The target was a glycosyl hydrolase family 28-related protein from Paenibacillus, possibly a single domain of it.

Target sequence: MKATKLACNEALPFDMPEVELPVFPDCTFNIADFGAIGDGLSDNTEAFASAIEGCASQGGGTVLIPAGLWLTGPIRLQSGIRLHAEAGALVMFSAN

Starting antibody Fv, with VH and VL each numbered sequentially: VH: QVQLQQSGAELVRPGTSVKVSCKASGYNFRYSYIEWIKQRPGQGLEWIGVINTSSGKTNYNEKFRVKATLTADKSSSTAYMQLSSLTSDDSAVYFCARKPLDYWGQGTLVTVSA VL: DIVMTQAAPSVPVTPGESVSISCRSSKSLVKLFGLTALFWFLQRPGQSPQVLIYRASDRYSGVPDRFSGSGSGTAFTLRISRVEAEDVGVYYCMQNYGEPLTFGSGTRLEIK

The predicted pose of the binder on its target:
Amino acid sequence: MKATKLACNEALPFDMPEVELPVFPDCTFNIADFGAIGDGLSDNTEAFASAIEGCASQGGGTVLIPAGLWLTGPIRLQSGIRLHAEAGALVMFSAN
Amino acid sequence: QVQLQQSGAELVRPGTSVKVSCKASGYNFRYSYIEWIKQRPGQGLEWIGVINTSSGKTNYNEKFRVKATLTADKSSSTAYMQLSSLTSDDSAVYFCARKPLDYWGQGTLVTVSA
Amino acid sequence: DIVMTQAAPSVPVTPGESVSISCRSSKSLVKLFGLTALFWFLQRPGQSPQVLIYRASDRYSGVPDRFSGSGSGTAFTLRISRVEAEDVGVYYCMQNYGEPLTFGSGTRLEIK
């Protein structure tokens, strides 16, 4: 079972005349569920990429970064993805 | 609630192979790393290698590159270590652990006896 | 390979007192952002190793504050204050600076 299924929302607002853009699906993908290690020593580039790709493949949503020290390389966001860092989260980018 | 449950003790003859299993629960095994560690009786700890359970990619301590083969089965959340061409020097307790060695299995005793 | 040295194979201690266990590495363990890739483990009799300290000085979750780590570069110390009977076991330092990961030879804590 995918870790965030309970957070997903498939509702589509087809008949709305209002301008509320963009609309993000109600899905949350925690990087820790994708193998991220918040110790400041481990490289989390693959974990961030996997969480973003998983979230995007379900139509977008939120990629959650919990408290911890998260060493990573470049992060490539996709349309419909919001990165949300909780209190106590620090994302540290490597030179490579 | 993270648990790593290893297979039971093995008593084997020299020249044979053995396969130790490490079943994970309580976390997402599919996106993780499993490390393997050897401990001979009354002696210290030696790192054998690591497997990326997502990609199957491995990196080995050169001392064990020929001796050990690491694999993982995502569908059963189980990592495996096969030891080949067993000798008495291979008699030890073998641990699996989740990177960065924060959760360890209970160990599997392998005894190689003529 | 990075060599980890624990010169003392054992240290005796009287319950309630403090003890220090030393570890040295053959090269600096300081990584990006000044973080030190040094871990301490305790292996109690008949048990798997358990992590006590990471990043040389940070206690792992659930580890009592009477365990403290210090040092940087190549010289490290684990200090155990108010030693209890449950602290008996073998203490290992380990470097996670690079692969292969390497451990010290261990220091056995003995209650006298």

Every structure and binding effect described here was predicted by computation, not measured.

## VH N52R

Swapping N to R at position 52 of VH improved predicted binding. In CDR-H2, the asparagine had made only a hydrogen bond to the target's E46. The arginine lay against that helical glutamate, formed a salt bridge with it, and hydrogen-bonded to the target's S50 and the backbone of its F34. A long side chain ending in a charged, donor-rich group probably suited these scattered acceptors. This mutant became the parent.

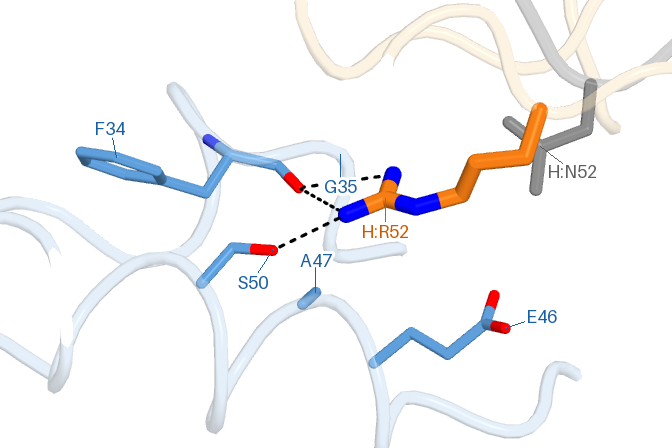
VH N to R at position 52 near the target's F34, E46 and S50, with the old side chain gray, the new one orange and target residues blue. Only one of the repeated predictions is pictured each time, with dashes for its possible hydrogen bonds; the discussion ignores those that don't recur across predictions.

## VH K99E

The swap of K to E at position 99 of VH came out far behind in the prediction. The CDR-H3 lysine had rested against I37 in a target loop, but the mutant could not be placed reliably on the target. Charge reversal near an acidic surface was a possible cause, though there were no dependable contacts to check it against.

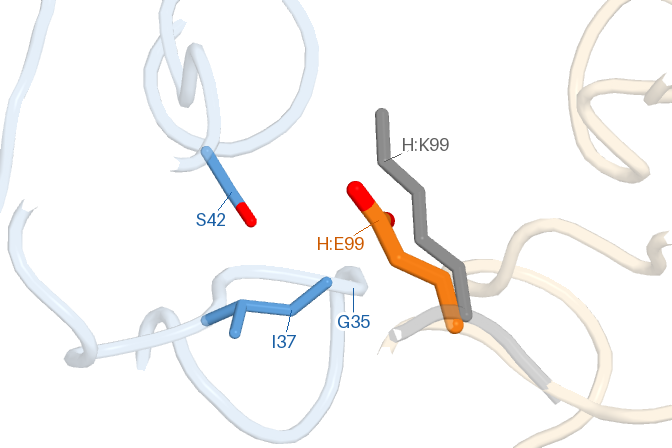
VH K to E at position 99, overlaid on the parent's pose, with the target's G35, I37 and S42.

## VH Y31D

Computed binding went down sharply with Y to D at position 31 of VH. The tyrosine, in CDR-H1, had lain against the target's helical residues F34 and S50. No trustworthy pose emerged for the mutant, so I could only infer that a short, charged side chain was a poor substitute for the ring.

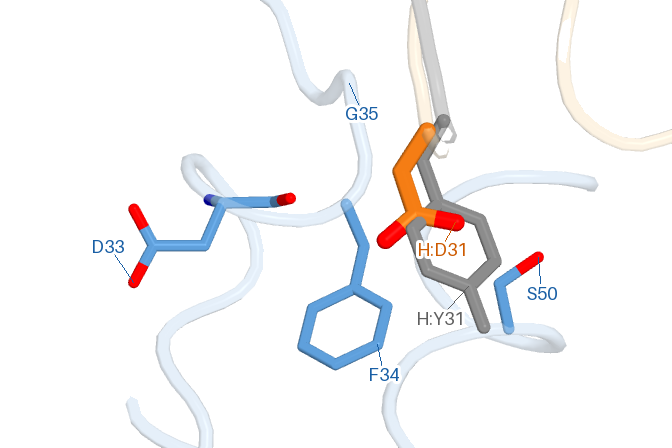
VH Y to D at position 31, superposed on the parent's pose, beside the target's F34, G35 and S50.

## VH K99F

Changing K to F at position 99 of VH gave a large predicted loss. Phenylalanine might seem a natural partner for the target's I37, which the lysine had touched, yet this complex also had no reliable pose. Hydrophobicity alone was apparently insufficient. Like glutamate, phenylalanine lacked the lysine's positive charge and long, flexible reach.

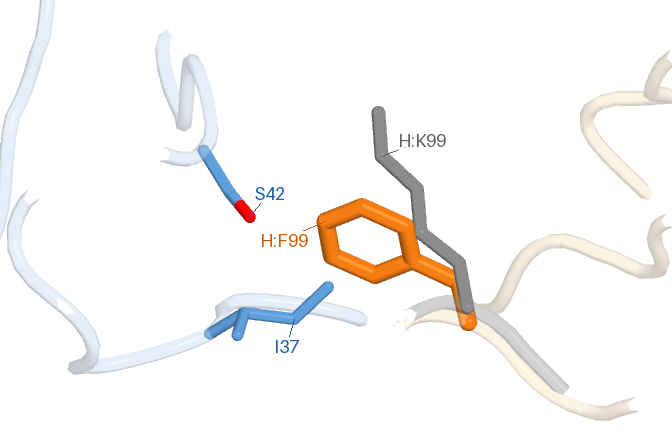
VH K to F at position 99, set onto the parent's pose, near the target's I37 and S42.

## VH N28L

With N to L at position 28 of VH, predicted binding was essentially unchanged. The CDR-H1 asparagine had hydrogen-bonded to the backbone of the target's D33, whereas leucine simply leaned on that residue. VL R55 also lost its close contact with the target's D39. The asparagine's bond seemed replaceable, but the swap offered no advantage and the parent stayed.

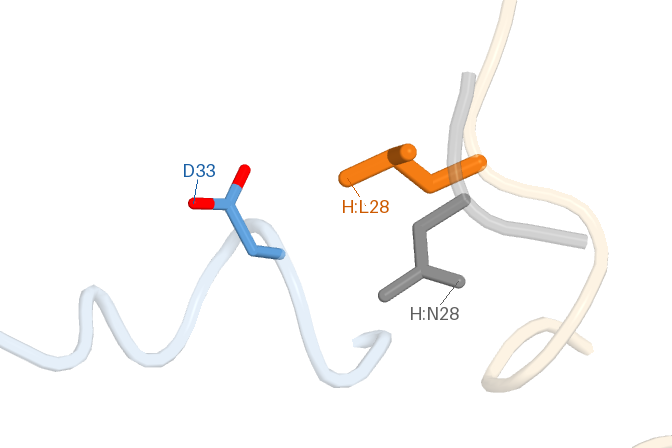
VH N to L at position 28, next to the target's D33.

## VH Y31V

Predicted binding was greatly reduced by Y to V at position 31 of VH. Valine touched the target's F34 and G35 and made a main-chain hydrogen bond to G35, but it fell short of S50. Nearby, VH R52 lost its hydrogen bonds to the target's F34 backbone and S50, and VH Y33 lost its bond to the target's E46. A new contact between VL F39 and the target's L41 did not compensate. The tyrosine may have helped seat its neighbours as well as covering the target itself.

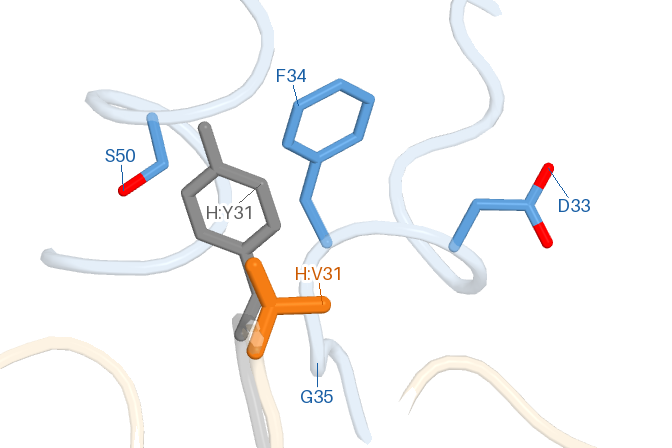
VH Y to V at position 31, facing the target's D33, F34, G35 and S50.

## VH P100V

The mutant with P to V at position 100 of VH came out about level in the prediction. The CDR-H3 proline had sat against the target's I37, while valine only grazed I37, D39 and S42. VL F39 moved into contact with the target's L41, and VH R52 lay less snugly against the target's E46. These shifts may have offset one another, and the proline was retained.

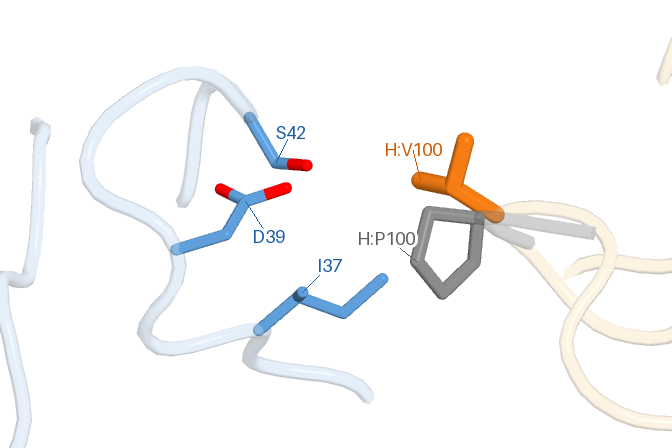
VH P to V at position 100, with the target's I37, D39 and S42.

## VH Y31E

Swapping Y to E at position 31 of VH sent computed binding steeply down. Glutamate offered more length than aspartate, but no flat ring to lay against the target's F34 and S50, and the mutant's placement was too uncertain to interpret. Since neutral valine had also fared badly, the missing ring was a likelier common cause than charge.

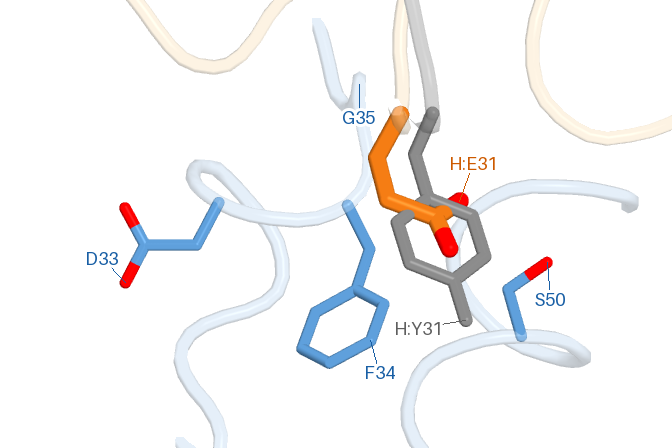
VH Y to E at position 31, shown with the target's F34, G35 and S50.

## VL L32E

The swap of L to E at position 32 of VL produced a predicted gain. The CDR-L1 leucine had merely rested against the target's S94. Glutamate kept that contact and added hydrogen bonds to S94 and to the backbone of the target's A95. This loop offered hydroxyl and amide groups, which a carboxylate could presumably use better than a hydrocarbon could. The mutant, carrying both VH R52 and VL E32, became the parent.

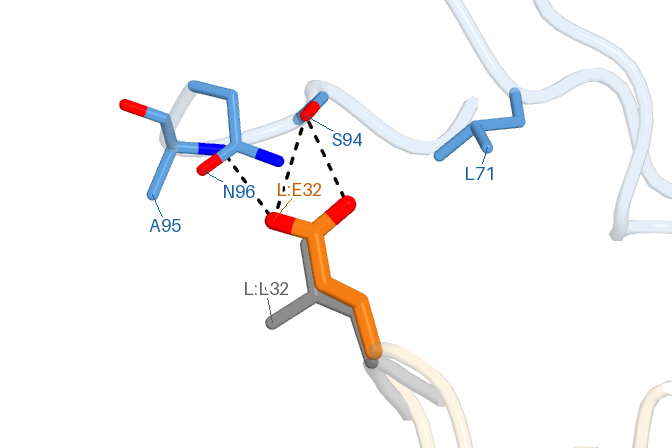
VL L to E at position 32, beside the target's S94, A95 and N96.

## VL F33Y

Changing F to Y at position 33 of VL left predicted binding about the same. The CDR-L1 phenylalanine had covered L71, M92 and F93, a hydrophobic patch on the target's strands. Tyrosine held on to M92 and F93 and hydrogen-bonded to the F93 backbone, but gave up L71. It looked like an even trade, and the swap was not kept.

The salt bridge from VH R52 to the target's E46, absent from the current parent's model, reappeared here. Its return after so distant a swap suggested a contact that came and went easily.

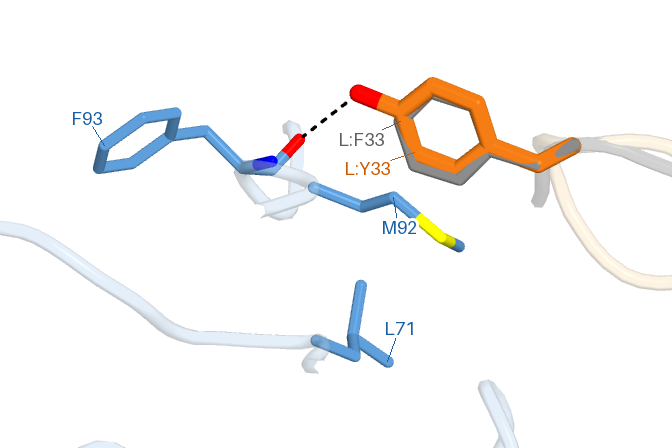
VL F to Y at position 33, against the target's L71, M92 and F93.

## VL F39Y

Computed binding hardly moved with F to Y at position 39 of VL. The phenylalanine had only brushed the target's L41, and the tyrosine made a hydrogen bond to the target's D39. The contacts did not show why this brought no benefit, although the cost of stripping water from both partners can cancel such a bond. The parent was unchanged.

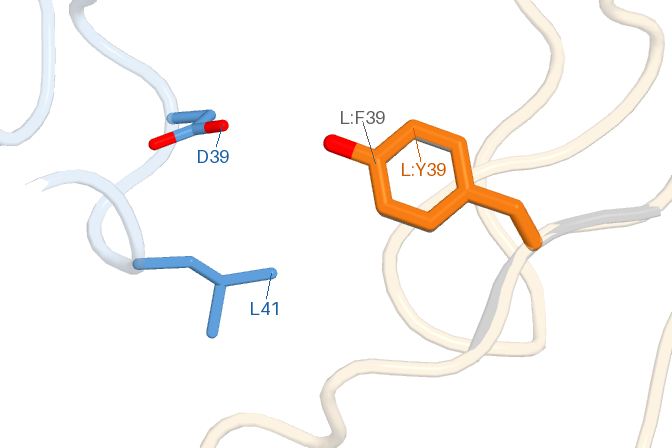
VL F to Y at position 39, near the target's D39 and L41.

## VH Y31A

A large predicted loss followed Y to A at position 31 of VH. Alanine preserved the main-chain hydrogen bond to the target's G35 and still touched F34, but the contact with S50 disappeared. VH Y33 again lost its hydrogen bond to the target's E46, while VH R52 regained its salt bridge there. As with valine, keeping the backbone anchored seemed insufficient without the large side chain.

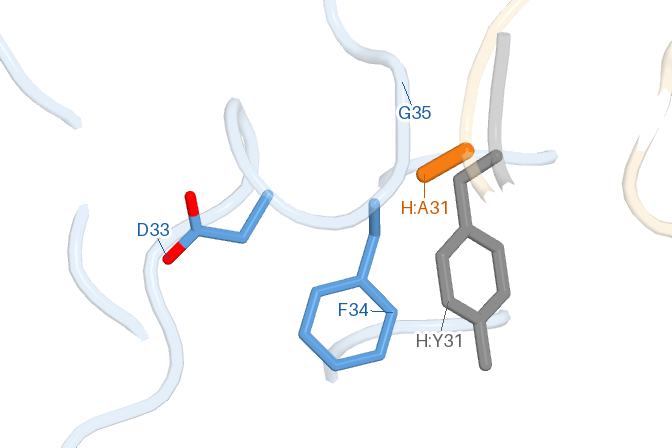
VH Y to A at position 31, with the parent overlaid on the mutant's pose, near the target's D33, F34 and G35.

## VH N28H

The swap of N to H at position 28 of VH made no appreciable difference to predicted binding. In place of the asparagine's bond to the backbone of the target's D33, histidine lay against D33 and hydrogen-bonded to its side chain. The salt bridge between VH R52 and the target's E46 also returned. With asparagine, leucine and histidine performing alike, this position appeared tolerant, and the asparagine stayed.

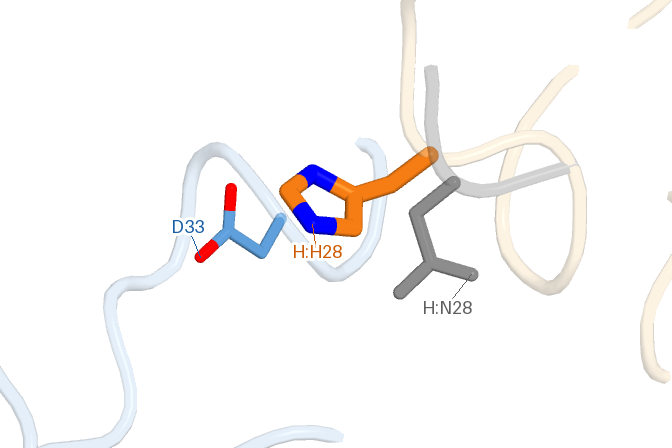
VH N to H at position 28, alongside the target's D33.

## VH Y31D with VL E32 present

Tried on the current parent, Y to D at position 31 of VH again came out far behind in the prediction. This time there was an interpretable pose. Aspartate kept the contact with the target's F34 and the main-chain bond to G35, but lost S50. Valine and alanine had missed S50 too, supporting the inference that tyrosine's span from F34 to S50 mattered.

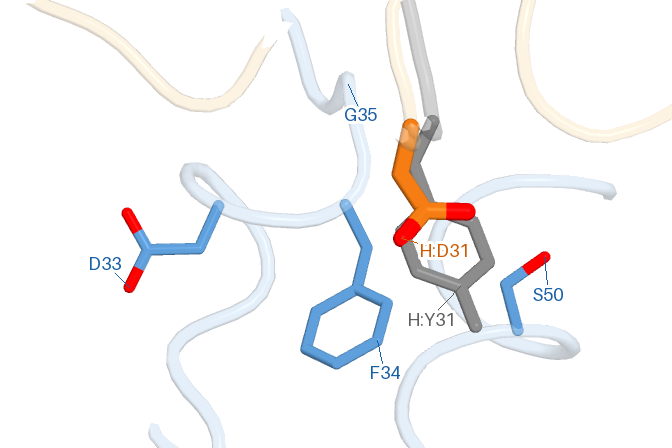
VH Y to D at position 31, with the target's D33, F34, G35 and S50.

## VL F33K

Predicted binding was strongly reduced when F was swapped to K at position 33 of VL. Lysine still touched the target's L71 and M92 and hydrogen-bonded to the backbone of F93, but no longer rested against F93 as the phenylalanine had. Tyrosine had made a similar bond while keeping that contact, with no predicted loss. The patch therefore seemed to favor an aromatic ring over a thin, charged side chain.

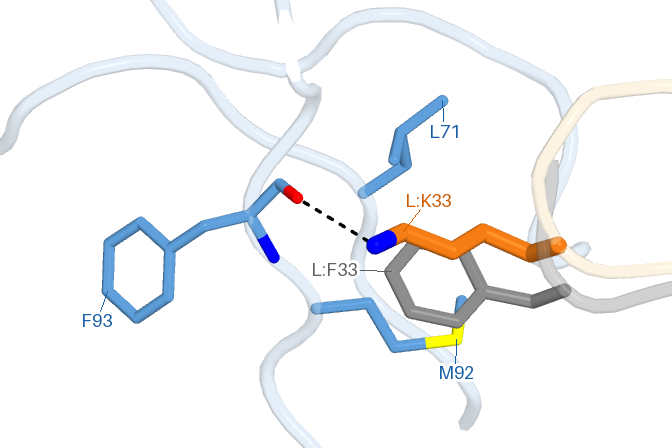
VL F to K at position 33, over the target's L71, M92 and F93.

## VH R52S

Computed binding went down with R to S at position 52 of VH. The arginine's hydrogen bonds to the target's F34 backbone and S50 were gone, and serine scarcely reached E46. VH K57 also lost its salt bridge to that target glutamate. Together with the starting asparagine, this suggested that a short polar residue could not span the site.

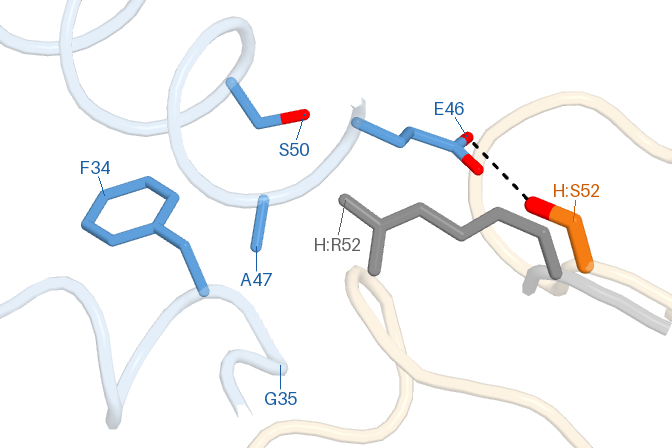
VH R to S at position 52, near the target's F34, E46 and S50.

## VH K99E with VL E32 present

On the current parent, K to E at position 99 of VH gave a clear predicted loss, though a smaller one than before. Glutamate kept the lysine's contact with the target's I37 and added a hydrogen bond to S42. VH R52 regained its salt bridge to the target's E46, and VL F39 met the target's L41. These added contacts did not explain the outcome. Losing the positive charge near a loop bearing the target's D39 remained a plausible reason, and one that also fitted phenylalanine.

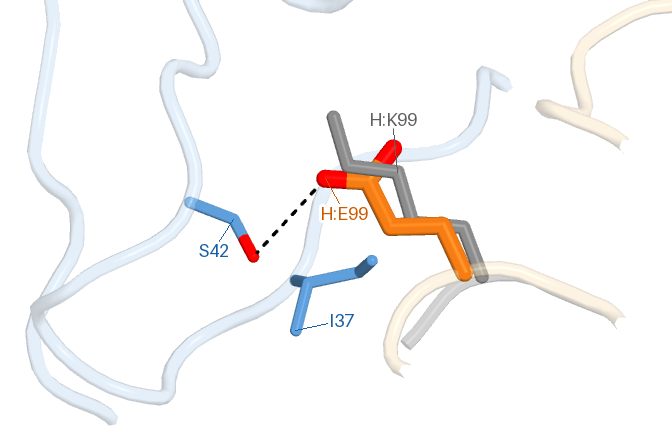
VH K to E at position 99, beside the target's I37 and S42.

## The final design

The best design combined N to R at position 52 of VH with L to E at position 32 of VL. It came out far ahead of the start in the prediction, with a confidently modelled interface.

Final sequence: VH: QVQLQQSGAELVRPGTSVKVSCKASGYNFRYSYIEWIKQRPGQGLEWIGVIRTSSGKTNYNEKFRVKATLTADKSSSTAYMQLSSLTSDDSAVYFCARKPLDYWGQGTLVTVSA VL: DIVMTQAAPSVPVTPGESVSISCRSSKSLVKEFGLTALFWFLQRPGQSPQVLIYRASDRYSGVPDRFSGSGSGTAFTLRISRVEAEDVGVYYCMQNYGEPLTFGSGTRLEIK

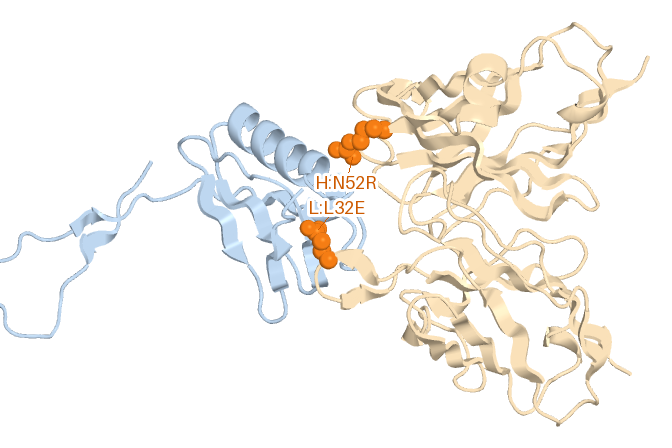
The whole final complex, with the target pale blue, the binder pale orange and the side chains that differ from the start as orange spheres.

## What the predictions favored

At the target's helices, the predictions favored a large aromatic at VH 31, where tyrosine spanned F34 and S50, and a long, positive hydrogen-bond donor at VH 52, where arginine linked F34, E46 and S50. VH Y33 and K57 also engaged the target's E46. Along the target's I37 to L41 loop, lysine was preferred at VH 99. VL L35, A37, Y54 and R55 lined that loop too, but were never varied.

On the target's strands, the L71, M92 and F93 patch favored phenylalanine or tyrosine at VL 33. The adjoining S94 and A95 favored a hydrogen-bond acceptor, glutamate, at VL 32. VH 28, VH 100 and VL 39 tolerated the swaps tried without a predicted gain.

The predictions argued against small or acidic residues at VH 31, short ones at VH 52, glutamate or phenylalanine at VH 99, and lysine at VL 33. New hydrogen bonds accompanied both predicted gains, but did not make up for losing a well-placed ring or the lysine at VH 99.